Q: The target is the GIY-YIG domain of UvrABC system protein C from Pseudomonas paraeruginosa: NRPGVYRMFDADAKLLYVGKAKSLKKRLASYFRKSGLAPKTAALVVRIAQVETTITANETEALLLEQTLIKEWRPPYNI

The starting minibinder is: MSAMERIKAKAKRIAELLKEGDESNDEEIERLIDEIFSEAEKNGIDEAETFVIAFEIIAKVLSEDEENQ

In silico complex, binder last:
Amino acid sequence: NRPGVYRMFDADAKLLYVGKAKSLKKRLASYFRKSGLAPKTAALVVRIAQVETTITANETEALLLEQTLIKEWRPPYNI
Amino acid sequence: MSAMERIKAKAKRIAELLKEGDESNDEEIERLIDEIFSEAEKNGIDEAETFVIAFEIIAKVLSEDEENQ
């Protein structure tokens, strides 16, 4: 279990969403373990063409990186 | 079949179960997710790489549903 940040891009390499996770396994489960995707999640998932991850040394670094990426890029699926 | 191919097959299975929309599949989906990461660990595939591979396959299969009739 290593903390990190994940970025989701569409087919044009546009950044759609930034998230952080303490455990990427549990994060994947939280997206998909429930049957049926909520409409908002489904709209995001069908646009995703590429996912990238950055492992950080700790949860604090993951939080700071996530905040920096959100402020700089203003991804449309992050509020 | 390689470990990578087995992982991809499980991710596709997860996507197929998600399309069914049946809550009775939630336990199998969780088990398949556990198996993906266990298989990856046994074969030296990094957890972050495993997340990317599984997520991208699930997203691809879910988006392809419209094309396959």

A: Every structure and binding outcome discussed here is a prediction from a modelled interface, not a measurement.

Q: What happens with D46F+F51T?

A: Predicted affinity falls sharply. In the starting binder, loop residue D46 forms a salt bridge with target R2, while F51, in helix 3, nestles among target Y6, L24, R27, L28, V51 and T53. The mutant has no reliable binding pose. Threonine is probably too small and polar to replace the ring, though losing the charge pair may also matter.

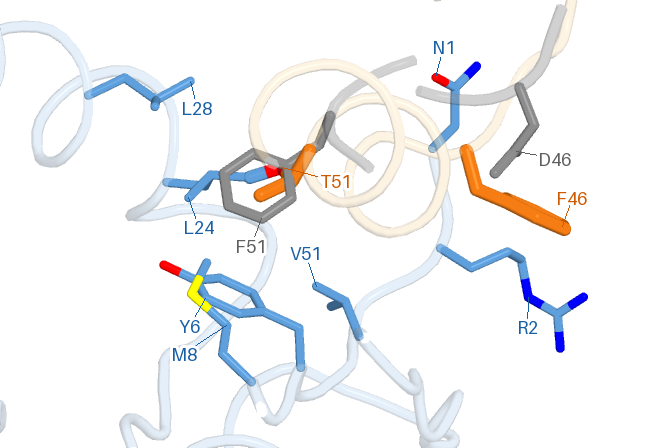
Binder edits D46F+F51T near target R2, Y6, L24 and L28, with old side chains gray, new ones orange and target residues blue. Here and below, any dashes link polar atoms that lie close in one sampled model; the text counts only contacts that most of the models share.

Q: How about I33M+A48N?

A: This mutant scores below the starting design. In binder helix 2, M33 touches target L28 and A29 just as isoleucine does. In helix 3, N48 keeps alanine's contact with target T53, adding target L24 and a hydrogen bond to the R2 backbone. Binder D26 and E47 each lose a bond to the target backbone, which may offset those gains.

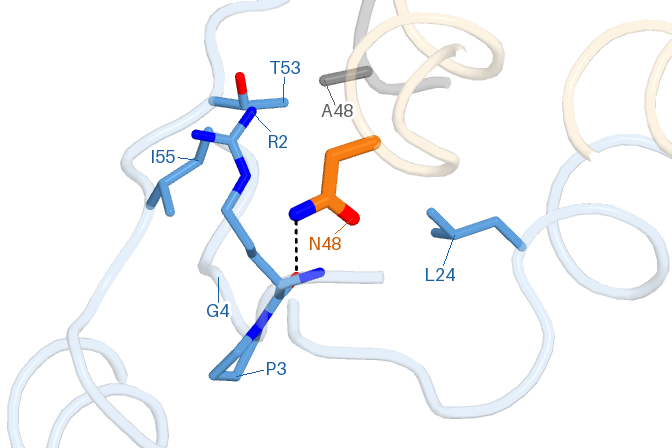
Binder edit A48N beside target R2, L24 and T53.

Q: What does F51L+F55I do?

A: It is predicted to bind far worse. Binder F55 normally lies against target M8, L28, Y31, F32, I48 and V51, one helical turn from binder F51. With both rings gone, the binder cannot be placed with confidence. The replacements are still hydrophobic, which suggests that this patch needs the right size and shape as well.

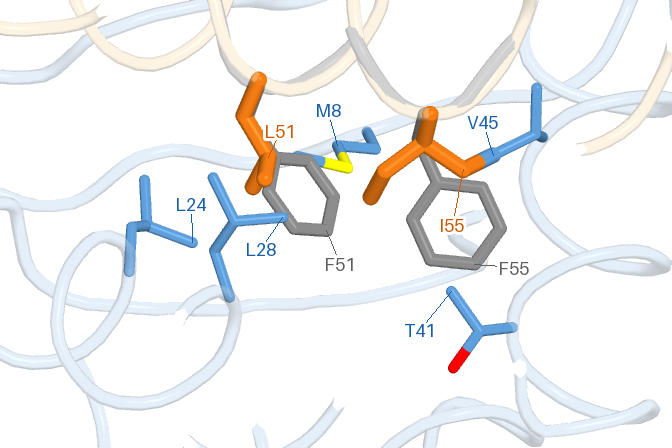
Binder edits F51L+F55I near target M8, L24 and L28, with the old binder laid onto the new pose.

Q: And E30D+V52N?

A: The modelled interaction gets stronger, making this the current lead. Binder V52 only rests on target V51, whereas N52 also touches target E52 and hydrogen-bonds to the V51 and T53 backbones and the T53 side chain. An amide plausibly suits the exposed polar groups of this strand. Binder D30 also forms a salt bridge with target R33, which E30 only grazes, so either edit could contribute.

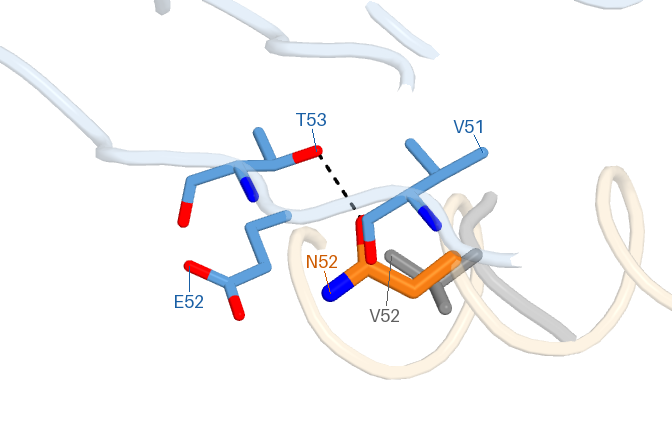
Binder edit V52N alongside target V51, E52 and T53.

Q: How does D34E+E56S compare with that lead?

A: It scores far below it. In the lead, binder D34 pairs with target K25, and binder E56 lies against target Q50 and V51, hydrogen-bonding to the latter's backbone. Serine may be too short to reach that strand, but no dependable pose emerges, and the two edits cannot be separated.

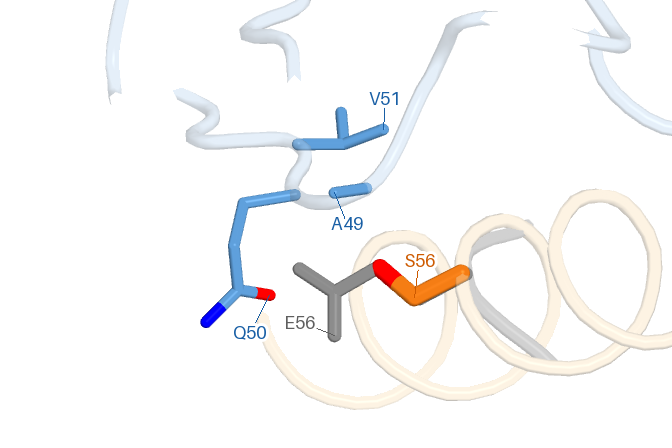
Binder edit E56S near target A49, Q50 and V51.

Q: What comes of G21W+I29L?

A: Predicted affinity falls slightly. Binder G21, in a loop, hardly reaches target K34; tryptophan leans on it and bonds to its backbone. Binder position 29 only brushes target F32 either way. Meanwhile, binder D26 loses hydrogen bonds to target K34 and S35, so the new contact may merely displace existing ones.

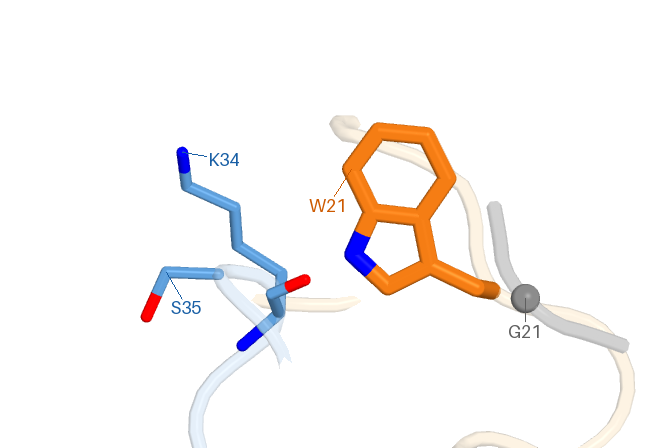
Binder edit G21W beside target K34 and S35.

Q: What about F37W+N52Y?

A: The modelled interaction gets weaker, and the pose shifts. In binder helix 2, W37 adds target L24 to the K25 and L28 contacts. Binder Y52 gives up asparagine's hydrogen bonds, instead touching target I48, A49 and V51 and bonding to the A49 backbone. The larger rings may not fit the original arrangement.

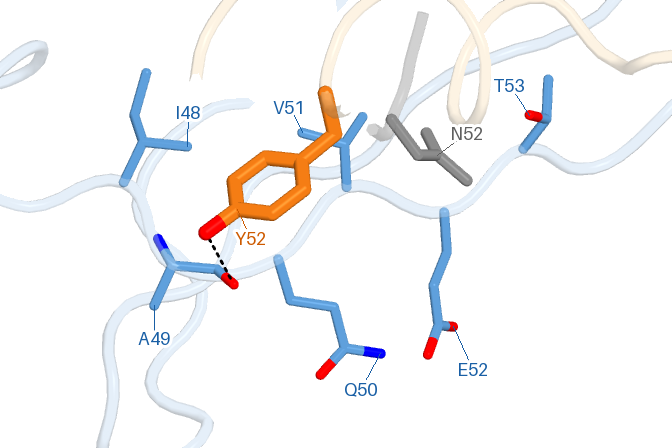
Binder edit N52Y along target residues I48 to T53.

Q: How does L18M+N52G fare?

A: It is predicted to bind worse. In binder helix 1, M18 keeps the contact with target F32 and adds L37. Binder G52, lacking a side chain, loses the hydrogen bonds to target V51 and T53 and scarcely touches either. That loss seems the likelier cause.

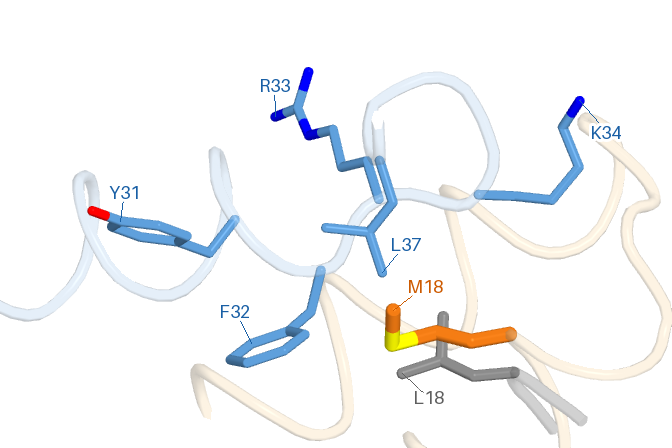
Binder edit L18M near target F32 and L37.

Q: What does D26Y do?

A: Predicted affinity rises, and this becomes the current lead. Binder D26, in helix 2, touches target R33 and hydrogen-bonds to K34 and S35. Tyrosine instead lies along target F32, R33 and K34. The ring's broad contact with this loop apparently outweighs both those bonds and the lost salt bridge between binder D30 and target R33.

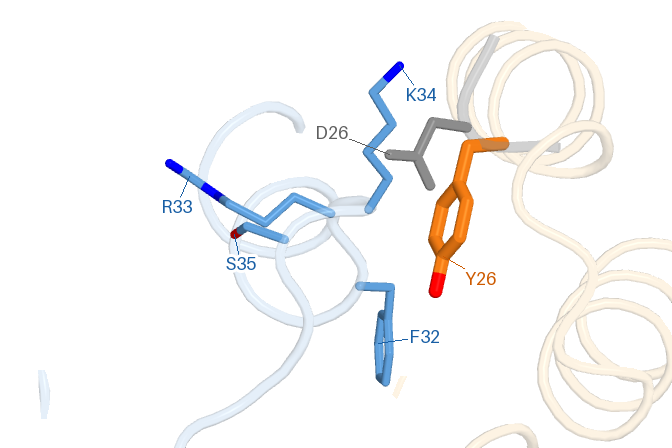
Binder edit D26Y beside target F32, R33, K34 and S35.

Q: And F51V+I58Y?

A: This mutant scores far below the current lead and has no trustworthy pose. Binder F51 normally covers the patch around target Y6, L24 and L28, while binder I58, further along helix 3, touches target F32. Valine probably leaves a gap, though the tyrosine may contribute too.

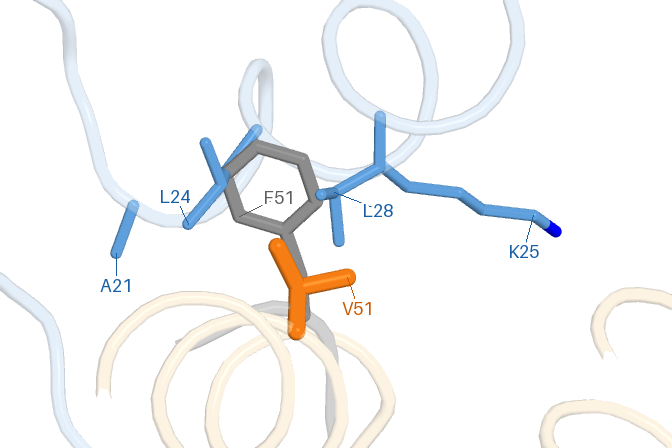
Binder edit F51V near target L24, K25 and L28, with the old binder overlaid on the new pose.

Q: What happens with N52V, restoring the starting residue?

A: The modelled interaction gets much weaker. Valine still touches target V51, but loses target E52 and the hydrogen bonds to V51 and T53. This single edit isolates binder position 52, supporting the idea that its polar contacts drive much of the gain from E30D+V52N.

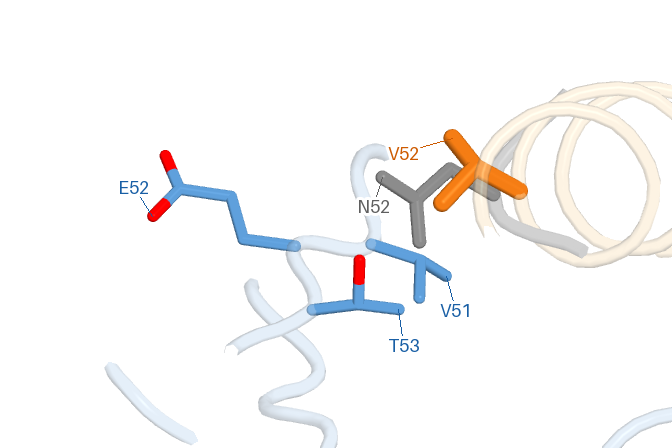
Binder edit N52V facing target V51, E52 and T53.

Q: How about Y26D+D30S?

A: Predicted affinity falls. Binder D26 forms a salt bridge with target K34, replacing tyrosine's wider contact with the loop. Binder D30 only skims target A29 in the current lead, and serine makes no lasting contact. Removing the ring is therefore the more plausible cause, consistent with D26Y alone.

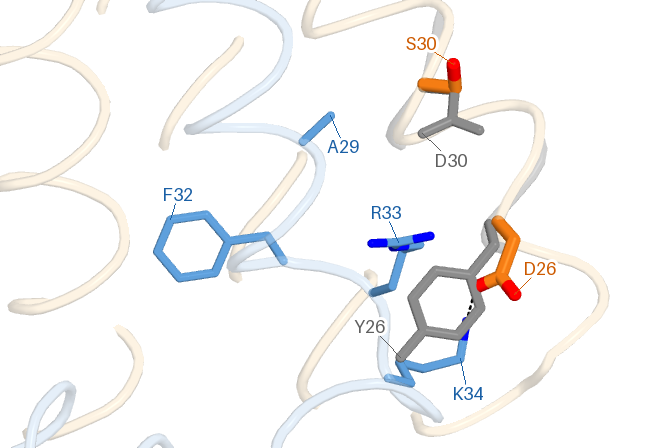
Binder edits Y26D+D30S near target A29, F32, R33 and K34.

Q: What does S63A change?

A: Predicted binding stays about the same, so the lead keeps serine. Both side chains touch target V46 from binder helix 3, suggesting that the hydroxyl adds little there.

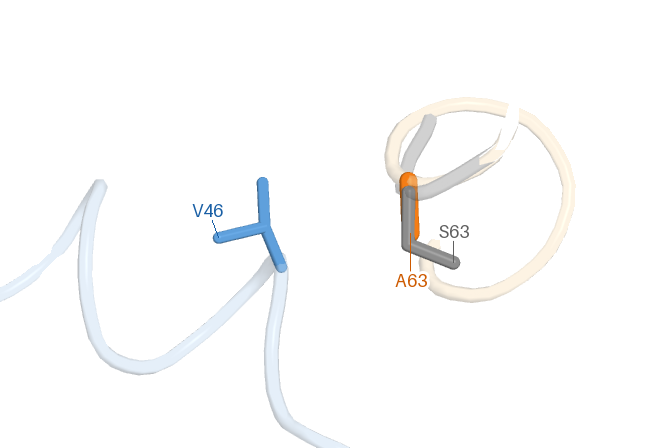
Binder edit S63A beside target V46.

Q: And E47D+N52D?

A: It scores slightly above the current lead and replaces it. In binder helix 3, D47 retains the contact with target L24 but loses glutamate's bond to the target N1 backbone. Binder D52 trades the bond to the target V51 backbone for one to the T53 backbone, keeps the T53 side-chain bond, and touches target V51, E52 and T53. Aspartate seems to suit the strand too, though neither edit can take sole credit.

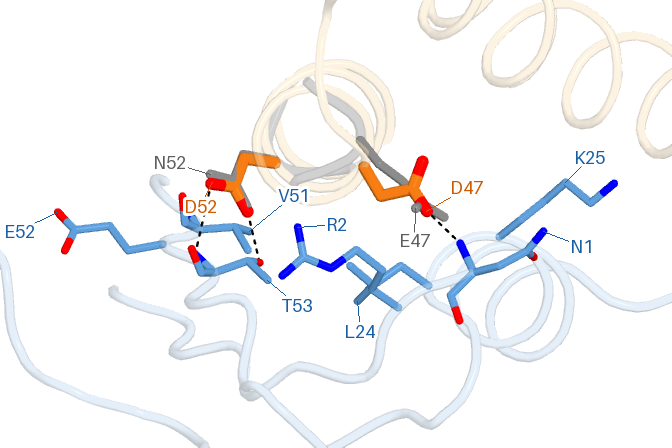
Binder edits E47D+N52D with target N1, L24, V51, E52 and T53.

Q: How does F51M+F55W fare?

A: It is predicted to bind far worse. Binder W55 reaches the same target residues as phenylalanine. Binder M51 keeps target Y6, L24 and L28 and adds T53, but loses R27 and V51. Binder F37 and D47 also lose touch with target L24. A flexible chain beside a bulkier ring may fit less snugly, despite the similar contacts.

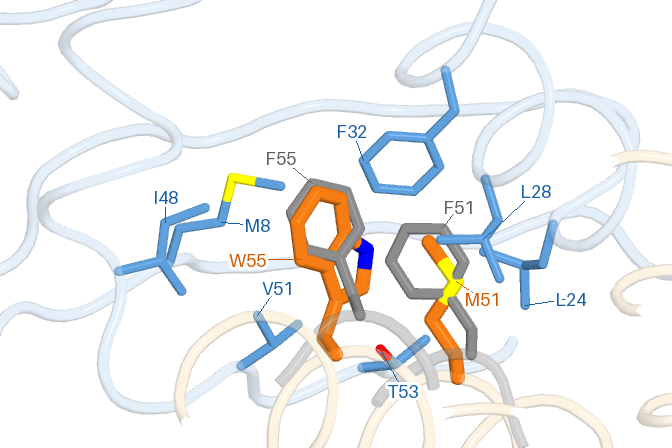
Binder edits F51M+F55W among target M8, L24, L28, F32 and V51.

Q: What about I33V?

A: The modelled interaction is essentially unchanged, and the lead keeps isoleucine. Valine preserves the contacts with target L28 and A29 and adds K25, so this binder position appears to tolerate a smaller branched side chain.

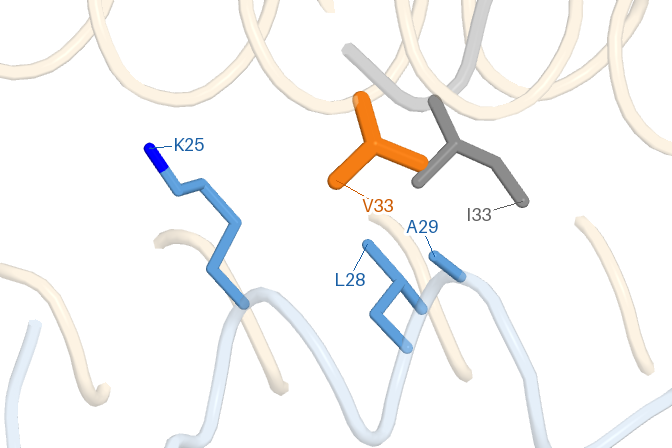
Binder edit I33V near target K25, L28 and A29.

Q: What happens with I58Y alone?

A: Predicted affinity falls. Tyrosine keeps the contact with target F32 and adds V45, but binder I33 loses target L28, and binder F37 and D47 lose target L24. The extra bulk may disturb packing elsewhere. The drop is smaller than for F51V+I58Y on an earlier lead, suggesting that F51V adds its own penalty.

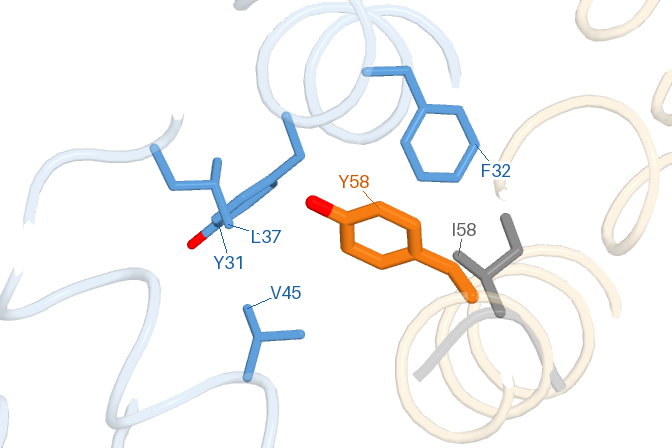
Binder edit I58Y beside target Y31, F32, L37 and V45.

Q: Which design comes out best overall?

A: The one carrying D26Y+E30D+E47D+V52D relative to the start. It is predicted to bind far better than the starting design, with a confidently modelled interface.

Its sequence is: MSAMERIKAKAKRIAELLKEGDESNYEEIDRLIDEIFSEAEKNGIDDAETFDIAFEIIAKVLSEDEENQ

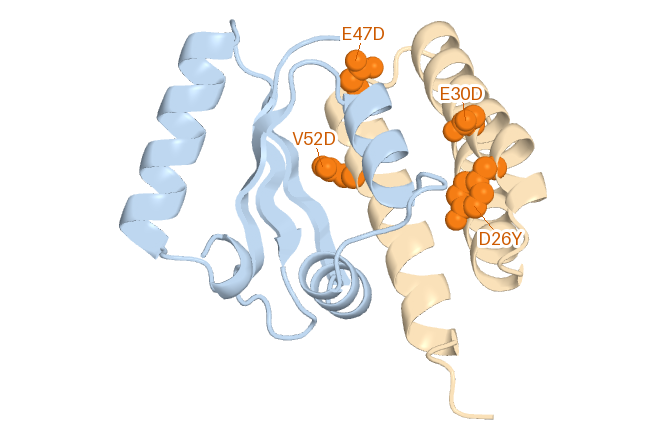
The whole final complex, with the target pale blue, the binder pale orange and side chains that differ from the start as orange spheres.

Q: So what does this target want from a binder?

A: The predictions favor phenylalanines at binder positions 51 and 55, covering the largely hydrophobic surface around target Y6, M8, L24, L28 and F32. Beside them, binder position 52 does best with a short hydrogen-bonding side chain, asparagine or aspartate, that reaches target T53. At binder position 26, tyrosine is preferred to aspartate against the target's R33 and K34 loop.

Around that core, the best design keeps binder I33, F37 and I58 for hydrophobic contact, D34 paired with target K25, and E56 bonded to the target V51 backbone. Valine at binder position 33 and alanine at 63 are tolerated.

The predictions argue against valine at binder position 52 and tyrosine at 58. On the less direct evidence of paired edits, they also disfavor glycine or tyrosine at 52, the D34E+E56S combination, and every replacement tried for the two central phenylalanines.